Researcher: The target is a CAP domain-containing protein from Flavobacteriales: MSVKNLLWTLSVVFSLAITSCSSEDSVSEKTEISLKTYQYTNTELDLMDRINQYRAGKGLPNLQQIEHVSYKAYEHNLFMIENNQVSHQNFENRSNHLRQALPASRVGENIAYNFQSNNGVLNAWLASEGHAKNIEGDFTHFGISISTDSNGKKYYTNIFIKK

The starting minibinder is: SEEEERKAQRAFQRFEREVRRRGIVVDPDVLAQVQLAYQKAVEMGVSDEMLEKIKPLFVRYARELQERGIRDPGERAAVMQRLLREFGEEQ

Folding the sequences together gives this model.
Amino acid sequence: MSVKNLLWTLSVVFSLAITSCSSEDSVSEKTEISLKTYQYTNTELDLMDRINQYRAGKGLPNLQQIEHVSYKAYEHNLFMIENNQVSHQNFENRSNHLRQALPASRVGENIAYNFQSNNGVLNAWLASEGHAKNIEGDFTHFGISISTDSNGKKYYTNIFIKK
Amino acid sequence: SEEEERKAQRAFQRFEREVRRRGIVVDPDVLAQVQLAYQKAVEMGVSDEMLEKIKPLFVRYARELQERGIRDPGERAAVMQRLLREFGEEQ
Repeated sequence: MSVKNLLWTLSVVFSLAITSCSSEDSVSEKTEISLKTYQYTNTELDLMDRINQYRAGKGLPNLQQIEHVSYKAYEHNLFMIENNQVSHQNFENRSNHLRQALPASRVGENIAYNFQSNNGVLNAWLASEGHAKNIEGDFTHFGISISTDSNGKKYYTNIFIKK
Repeated sequence: SEEEERKAQRAFQRFEREVRRRGIVVDPDVLAQVQLAYQKAVEMGVSDEMLEKIKPLFVRYARELQERGIRDPGERAAVMQRLLREFGEEQ
């Protein structure tokens, strides 16, 4: 096995970032909140389809898309881009909002940075126990946003909810 | 495969024990990167000897991020690129 190939692979891995978060909560009371629409790219639709293909292969129900969830994911991507940061910062606020707006009883979040393909993102998430737990989780709906910064680096936020 | 996953997990656990022993606090996203790195290395067929050689590399990375307070993804990537270059020169 070539040391050069290992070093290149490690270089690629460490140019990437992933992080996951979830919250579990009791019943959230629904409030009247205006839901936002979201226009999906083919790449975003592809990643959502790949997640559902994985879930189907595990005997899990497909997750249904909610545009408002993807809109909240997009807002977080913009925050991360503006602050040059990869994190779950303000996750409690996003989670509380979604619990009230949809309503939802559970929220999970997977984040990735600087991947070159959806397959790469999904494989990385599945290799991480915390991220895989969200993808395999007892959720009913999800949303994804993939945003590109001015340097061409992609930010992925995937939010899962249980309605 | 399951065998590869278990091998990668054991290597990652040895890394976790070492950073804990040294008092290094590692951000969850860096832990996830190291875990993914071990998985990729095992999938490539990297020897057990090489898995033990890259452990101190990852420990140095985690320590430098903590000591310098580096949170920016670009800066983190630059640190690892430098450490990988130095590691490659040692081989």

Modeller: Every structure and binding outcome here is a computed prediction, not an experimental measurement.

Researcher: What do the binder mutations Q33F, M50L and L84A do together?

Modeller: They are expected to hurt, so the starting design remains the incumbent. They add a ring to helix 2, a branched side chain to helix 3 and a smaller one to helix 4. Neither design docks reliably, so contacts cannot explain the loss.

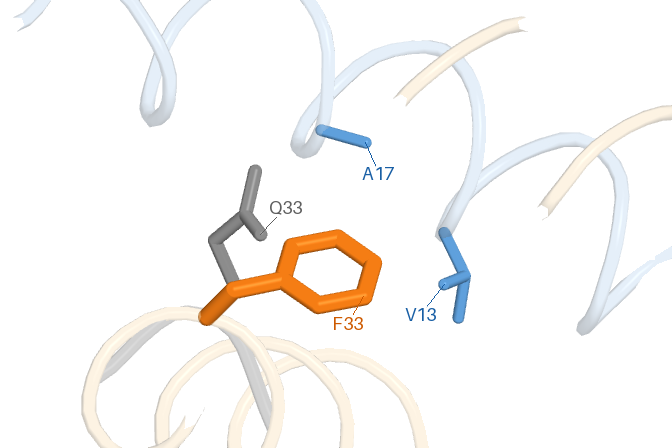
Q33F near target V13 and A17, with the old binder overlaid on the new pose, the old side chain gray, the new orange and target residues blue. Here and below, any dashes link polar atoms that lie close in one sampled model; the discussion ignores those that don't recur across predictions.

Researcher: What about A37V in helix 2?

Modeller: It is predicted to diminish binding and is dropped. Valine suits helices less well than alanine, which may matter, but there is still no dependable pose to inspect.

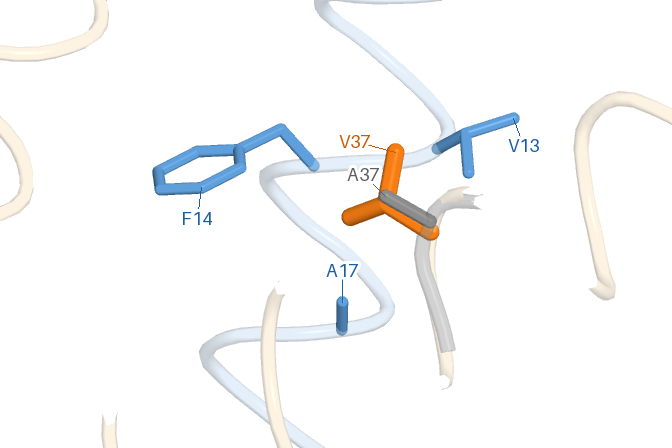
A37V near target V13, F14 and A17, with the old binder overlaid on the new pose.

Researcher: And L36Y, next door?

Modeller: This is predicted to boost binding, and the mutant becomes the incumbent. The binder now adopts a definite pose, with Y36 against target helix residues V13, A124 and A127. The broad ring plausibly bridges these two stretches of the target better than leucine can.

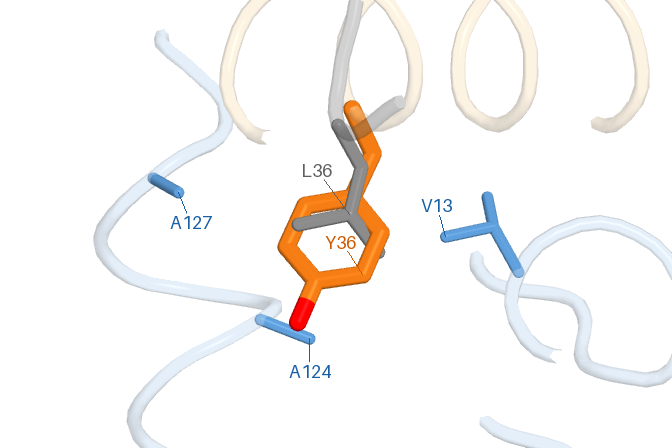
L36Y with target V13, A124 and A127.

Researcher: With Y36 in place, how does Q33M fare?

Modeller: It is expected to hurt badly, so Q33 stays. That glutamine rests against target F14 and hydrogen-bonds to the backbone of F14 and L16, whereas the mutant has no clear placement. Methionine gives up those bonds, and its flexible chain presumably packs too poorly to compensate.

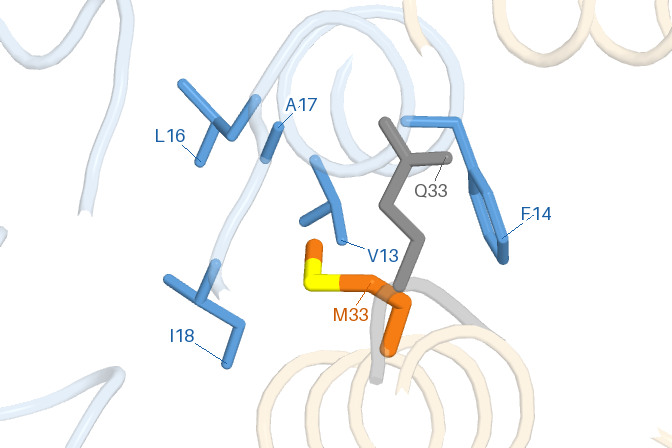
Q33M with target V13, F14, L16, A17 and I18.

Researcher: Suppose A32M, Y36F and K55M come together.

Modeller: They are predicted to destabilize the complex severely and are discarded. In the incumbent, binder A32 meets target I18, Y36 bridges target V13, A124 and A127, and K55 in helix 3 has no lasting partner. The mutant's docking is uncertain. Crowding at 32 or losing the tyrosine hydroxyl could be responsible, but the effects cannot be separated.

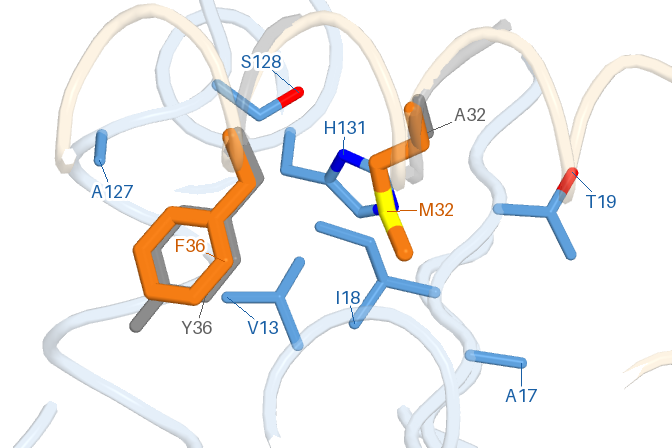
Y36F and A32M overlaid on the earlier pose, near target residues including V13, I18 and A127.

Researcher: What happens with Q33N, Y61R and R71Q?

Modeller: The set is predicted to diminish binding sharply, and the incumbent stands. No reliable pose survives. Asparagine shortens the side chain that reaches the target backbone, arginine replaces a helix 3 ring on target F14 with a charge, and R71Q alters a loop residue that hydrogen-bonds to target Q85. Any of these might be costly.

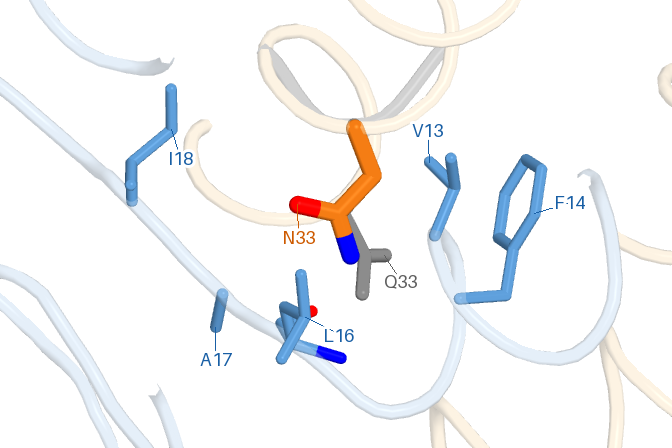
Q33N overlaid on the earlier pose, near target V13, F14, L16, A17 and I18.

Researcher: How about Q91A, at the binder's C-terminus?

Modeller: Predicted binding is essentially unchanged, so Q91 is retained. The glutamine lies against target V3, while alanine makes no persistent contact. That terminal interaction appears to contribute little.

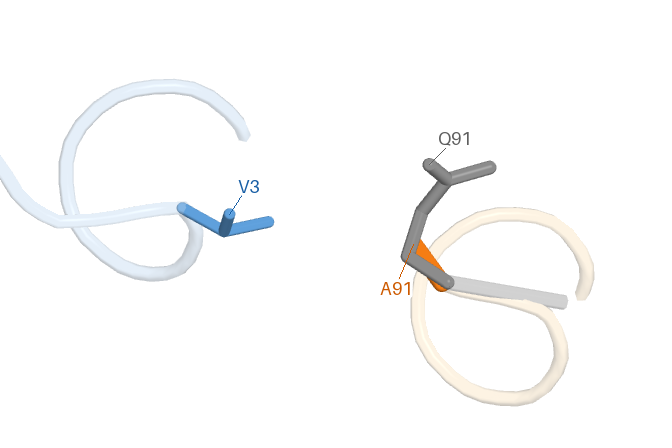
Q91A with target V3.

Researcher: What does Q9K do in helix 1?

Modeller: It is expected to help and is carried forward. Both side chains only graze target E129, so the contacts do not explain the gain. Lysine may be attracted to the glutamate's negative charge at a distance, though no salt bridge is predicted.

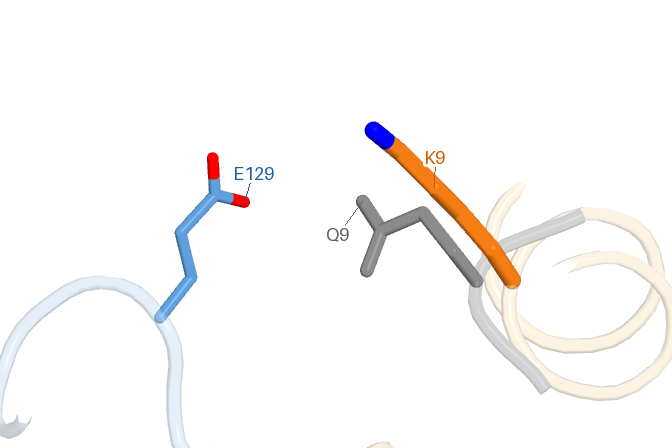
Q9K with target E129.

Researcher: And P28S, D29L and I54L in combination?

Modeller: They are predicted to stabilize the complex greatly, giving a new incumbent. All three positions go from glancing contacts to definite ones. In helix 2, S28 hydrogen-bonds to target strand residue T19, using a capacity proline's side chain lacks. L29 nestles against target T19 and V86, where aspartate only skims those residues, A17 and I18. In helix 3, L54 settles on target L10, where isoleucine brushes L6 and L10. Leucine plausibly fits both largely nonpolar patches better, but the credit belongs to the set.

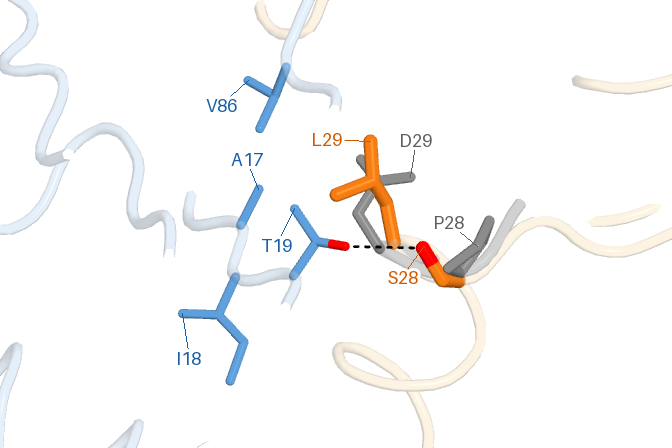
D29L and P28S with target A17, I18, T19 and V86.

Researcher: What comes of V42I, M50E and Y61F?

Modeller: They are expected to make little difference and are not adopted. Binder position 42 has no regular target contact either way, and F61 meets target F14 as tyrosine does, suggesting the hydroxyl is dispensable. E50 trades methionine's packing against target L6 for a faint touch on M1, and binder F58 loses target L10. Those losses seem tolerable or offset.

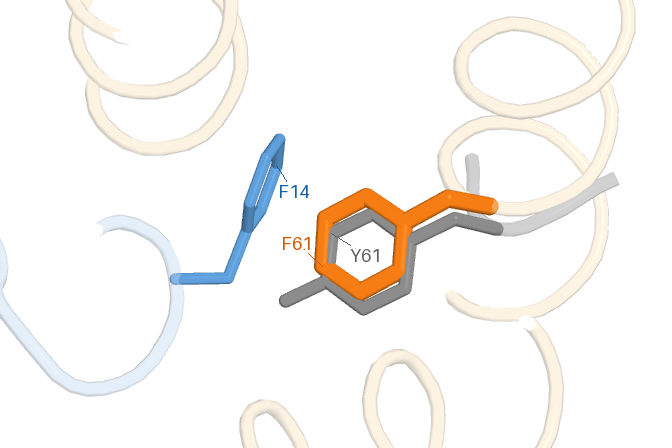
Y61F with target F14.

Researcher: How does a mutant with L29K, Y61M and L84F compare?

Modeller: It is predicted to destabilize the complex drastically and is set aside, with no trustworthy docking. Lysine puts a charge where leucine meets target T19 and V86, and methionine removes a ring from target F14. In helix 4, phenylalanine adds bulk where L84 fits against target L10 and S11. Each could disrupt packing.

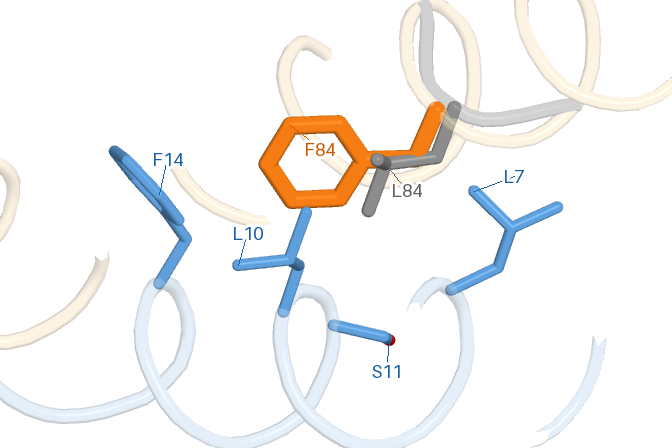
L84F overlaid on the earlier pose, near target L7, L10, S11 and F14.

Researcher: What about L29D, K40M and M50E?

Modeller: These are expected to hurt, so the incumbent holds. M40 in helix 2 packs against target T9, where lysine only skirts T9 and V13. However, D29 reverts to weak contacts around target T19 and V86, and E50 releases target L6. Binder V46 and F58 also lose target M1 and L10, respectively. Since M50E appears in a neutral mutant, I suspect the charged aspartate, although K40M cannot be cleared.

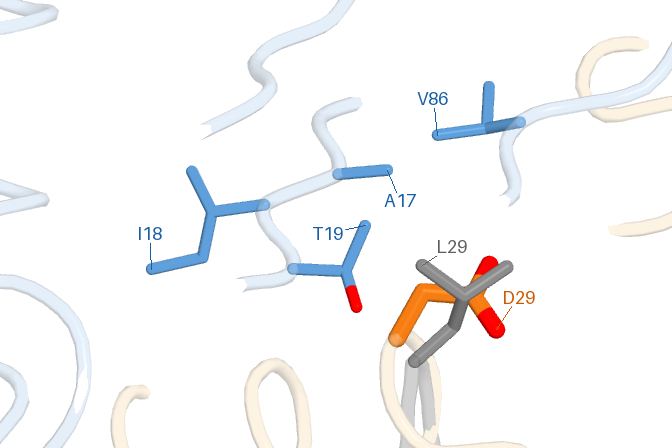
L29D with target A17, I18, T19 and V86.

Researcher: What is the effect of P73M, at the start of helix 4?

Modeller: It is predicted to leave binding about the same, and proline stays. Methionine keeps the packing against target V86 and Y113, adds Q85, and forms a backbone-to-backbone hydrogen bond with target N84. Binder R71 gains packing against target Q85, and binder D72 a hydrogen bond to N84. Meanwhile, binder F58 and A77 lose target L10 and S15, so gains at the target's loop may be cancelled along its helix.

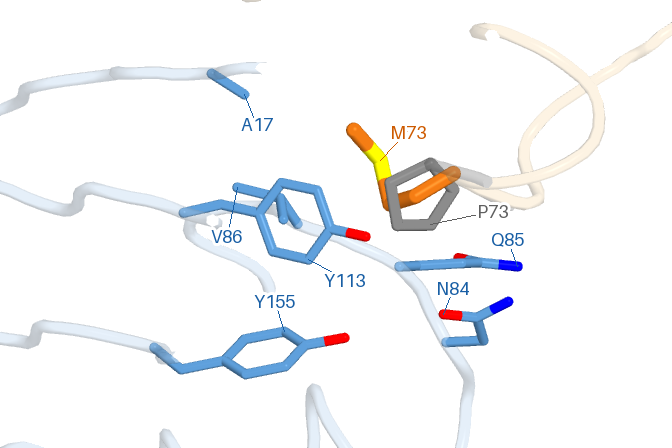
P73M with target residues including N84, Q85, V86 and Y113.

Researcher: And Q33I, Q39I and D72N?

Modeller: Together they are predicted to boost binding, and all three join the incumbent. I33 exchanges glutamine's hydrogen bonds for nonpolar packing against target V13, F14 and L16, so those bonds are evidently replaceable. Further along helix 2, I39 sits against target A127, which glutamine hardly reaches. Binder loop position 72 just brushes target N84 before and after. The isoleucines are the likelier contributors, though this mutant isolates neither.

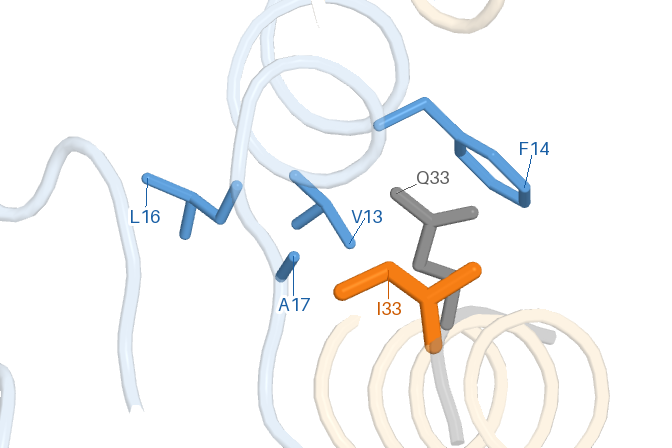
Q33I with target V13, F14, L16 and A17.

Researcher: From there, what does I33Y do?

Modeller: It is expected to hurt a great deal, so I33 remains. Tyrosine keeps target F14 and L16, adds A17 and hydrogen-bonds to the L16 backbone. Yet it loses target V13, while binder V34 and F58 lose their packing on target F14 and L10, respectively. The large ring probably wedges the neighbouring surfaces apart, costing more than a hydrogen bond repays.

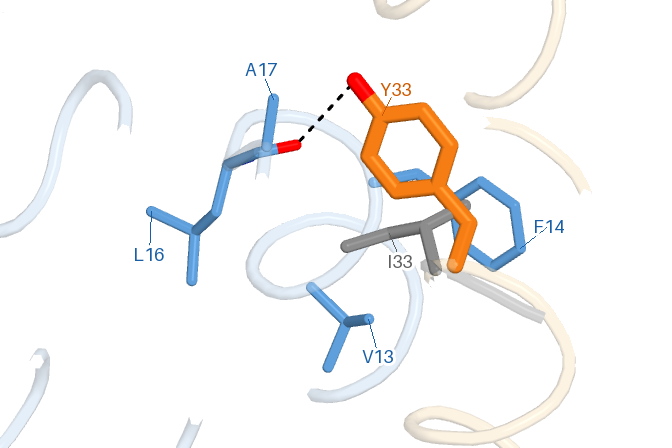
I33Y with target V13, F14, L16 and A17.

Researcher: How do L29R, I33W and G45K fare?

Modeller: They are predicted to diminish binding steeply and are rejected. The binder's placement becomes uncertain. Arginine brings charge to the patch at target T19 and V86, tryptophan adds bulk beside target V13, F14 and L16, and lysine replaces a flexible loop glycine that grazes target M1. The first two echo earlier setbacks, but no single cause is established.

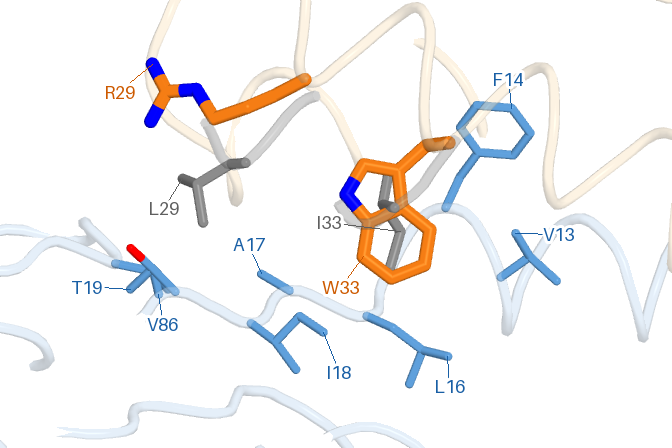
I33W and L29R overlaid on the earlier pose, near target residues including V13, F14, L16, T19 and V86.

Researcher: What about I39Q on its own?

Modeller: That reversal is predicted to destabilize the complex, so I39 is kept. Packing against target A127 fades to a marginal touch. This isolates position 39 and supports a contribution from isoleucine, probably through nonpolar contact with the alanine's methyl group.

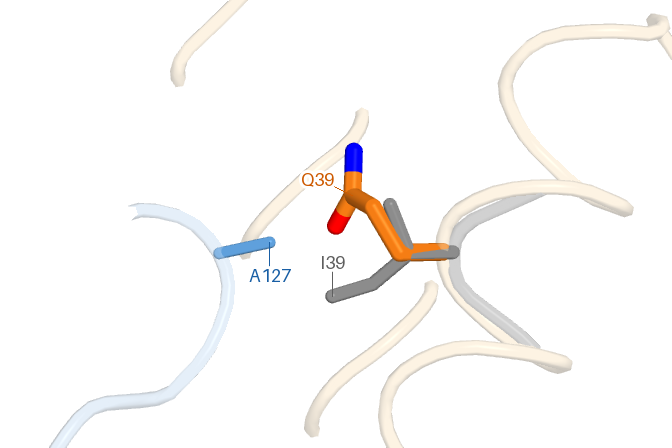
I39Q with target A127.

Researcher: Which design is best overall?

Modeller: The incumbent carrying Q9K, P28S, D29L, Q33I, L36Y, Q39I, I54L and D72N. It has a confidently modelled interface and is predicted to bind far better than the start.

Its sequence is: SEEEERKAKRAFQRFEREVRRRGIVVDSLVLAIVQYAYIKAVEMGVSDEMLEKLKPLFVRYARELQERGIRNPGERAAVMQRLLREFGEEQ

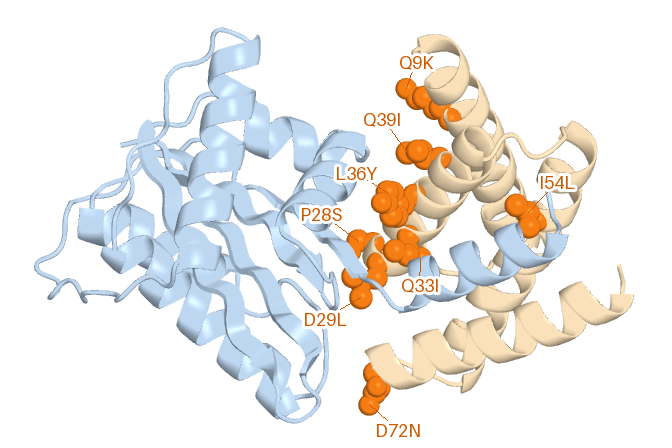
The whole final complex, with the target pale blue, the binder pale orange and side chains that differ from the start as orange spheres.

Researcher: What does this target want from a binder?

Modeller: The predictions favor a nonpolar surface fitted around the target's N-terminal helix. Binder I33, V34, A37, F58, Y61 and M80 surround target F14. Binder L54, F58 and L84 cover target L10, while binder M44, V46 and M50 meet target L6. Several of these are never varied, so their preferences remain open.

Single mutations support tyrosine at 36, bridging target V13, A124 and A127, isoleucine at 39 against target A127, and lysine at 9 near target E129. Combined mutations point to a compact, branched hydrophobe at 33, leucines at 29 and 54, and a small hydrogen-bonding residue at 28 for target T19.

The predictions disfavor methionine or large aromatics at 33 and, in the starting design, valine at 37. Charge at 29 also looks unfavorable, though that evidence comes only from combinations. Above all, they favor adding contacts while preserving the packing along the target helix, since new hydrogen bonds that come at its expense bring no predicted gain.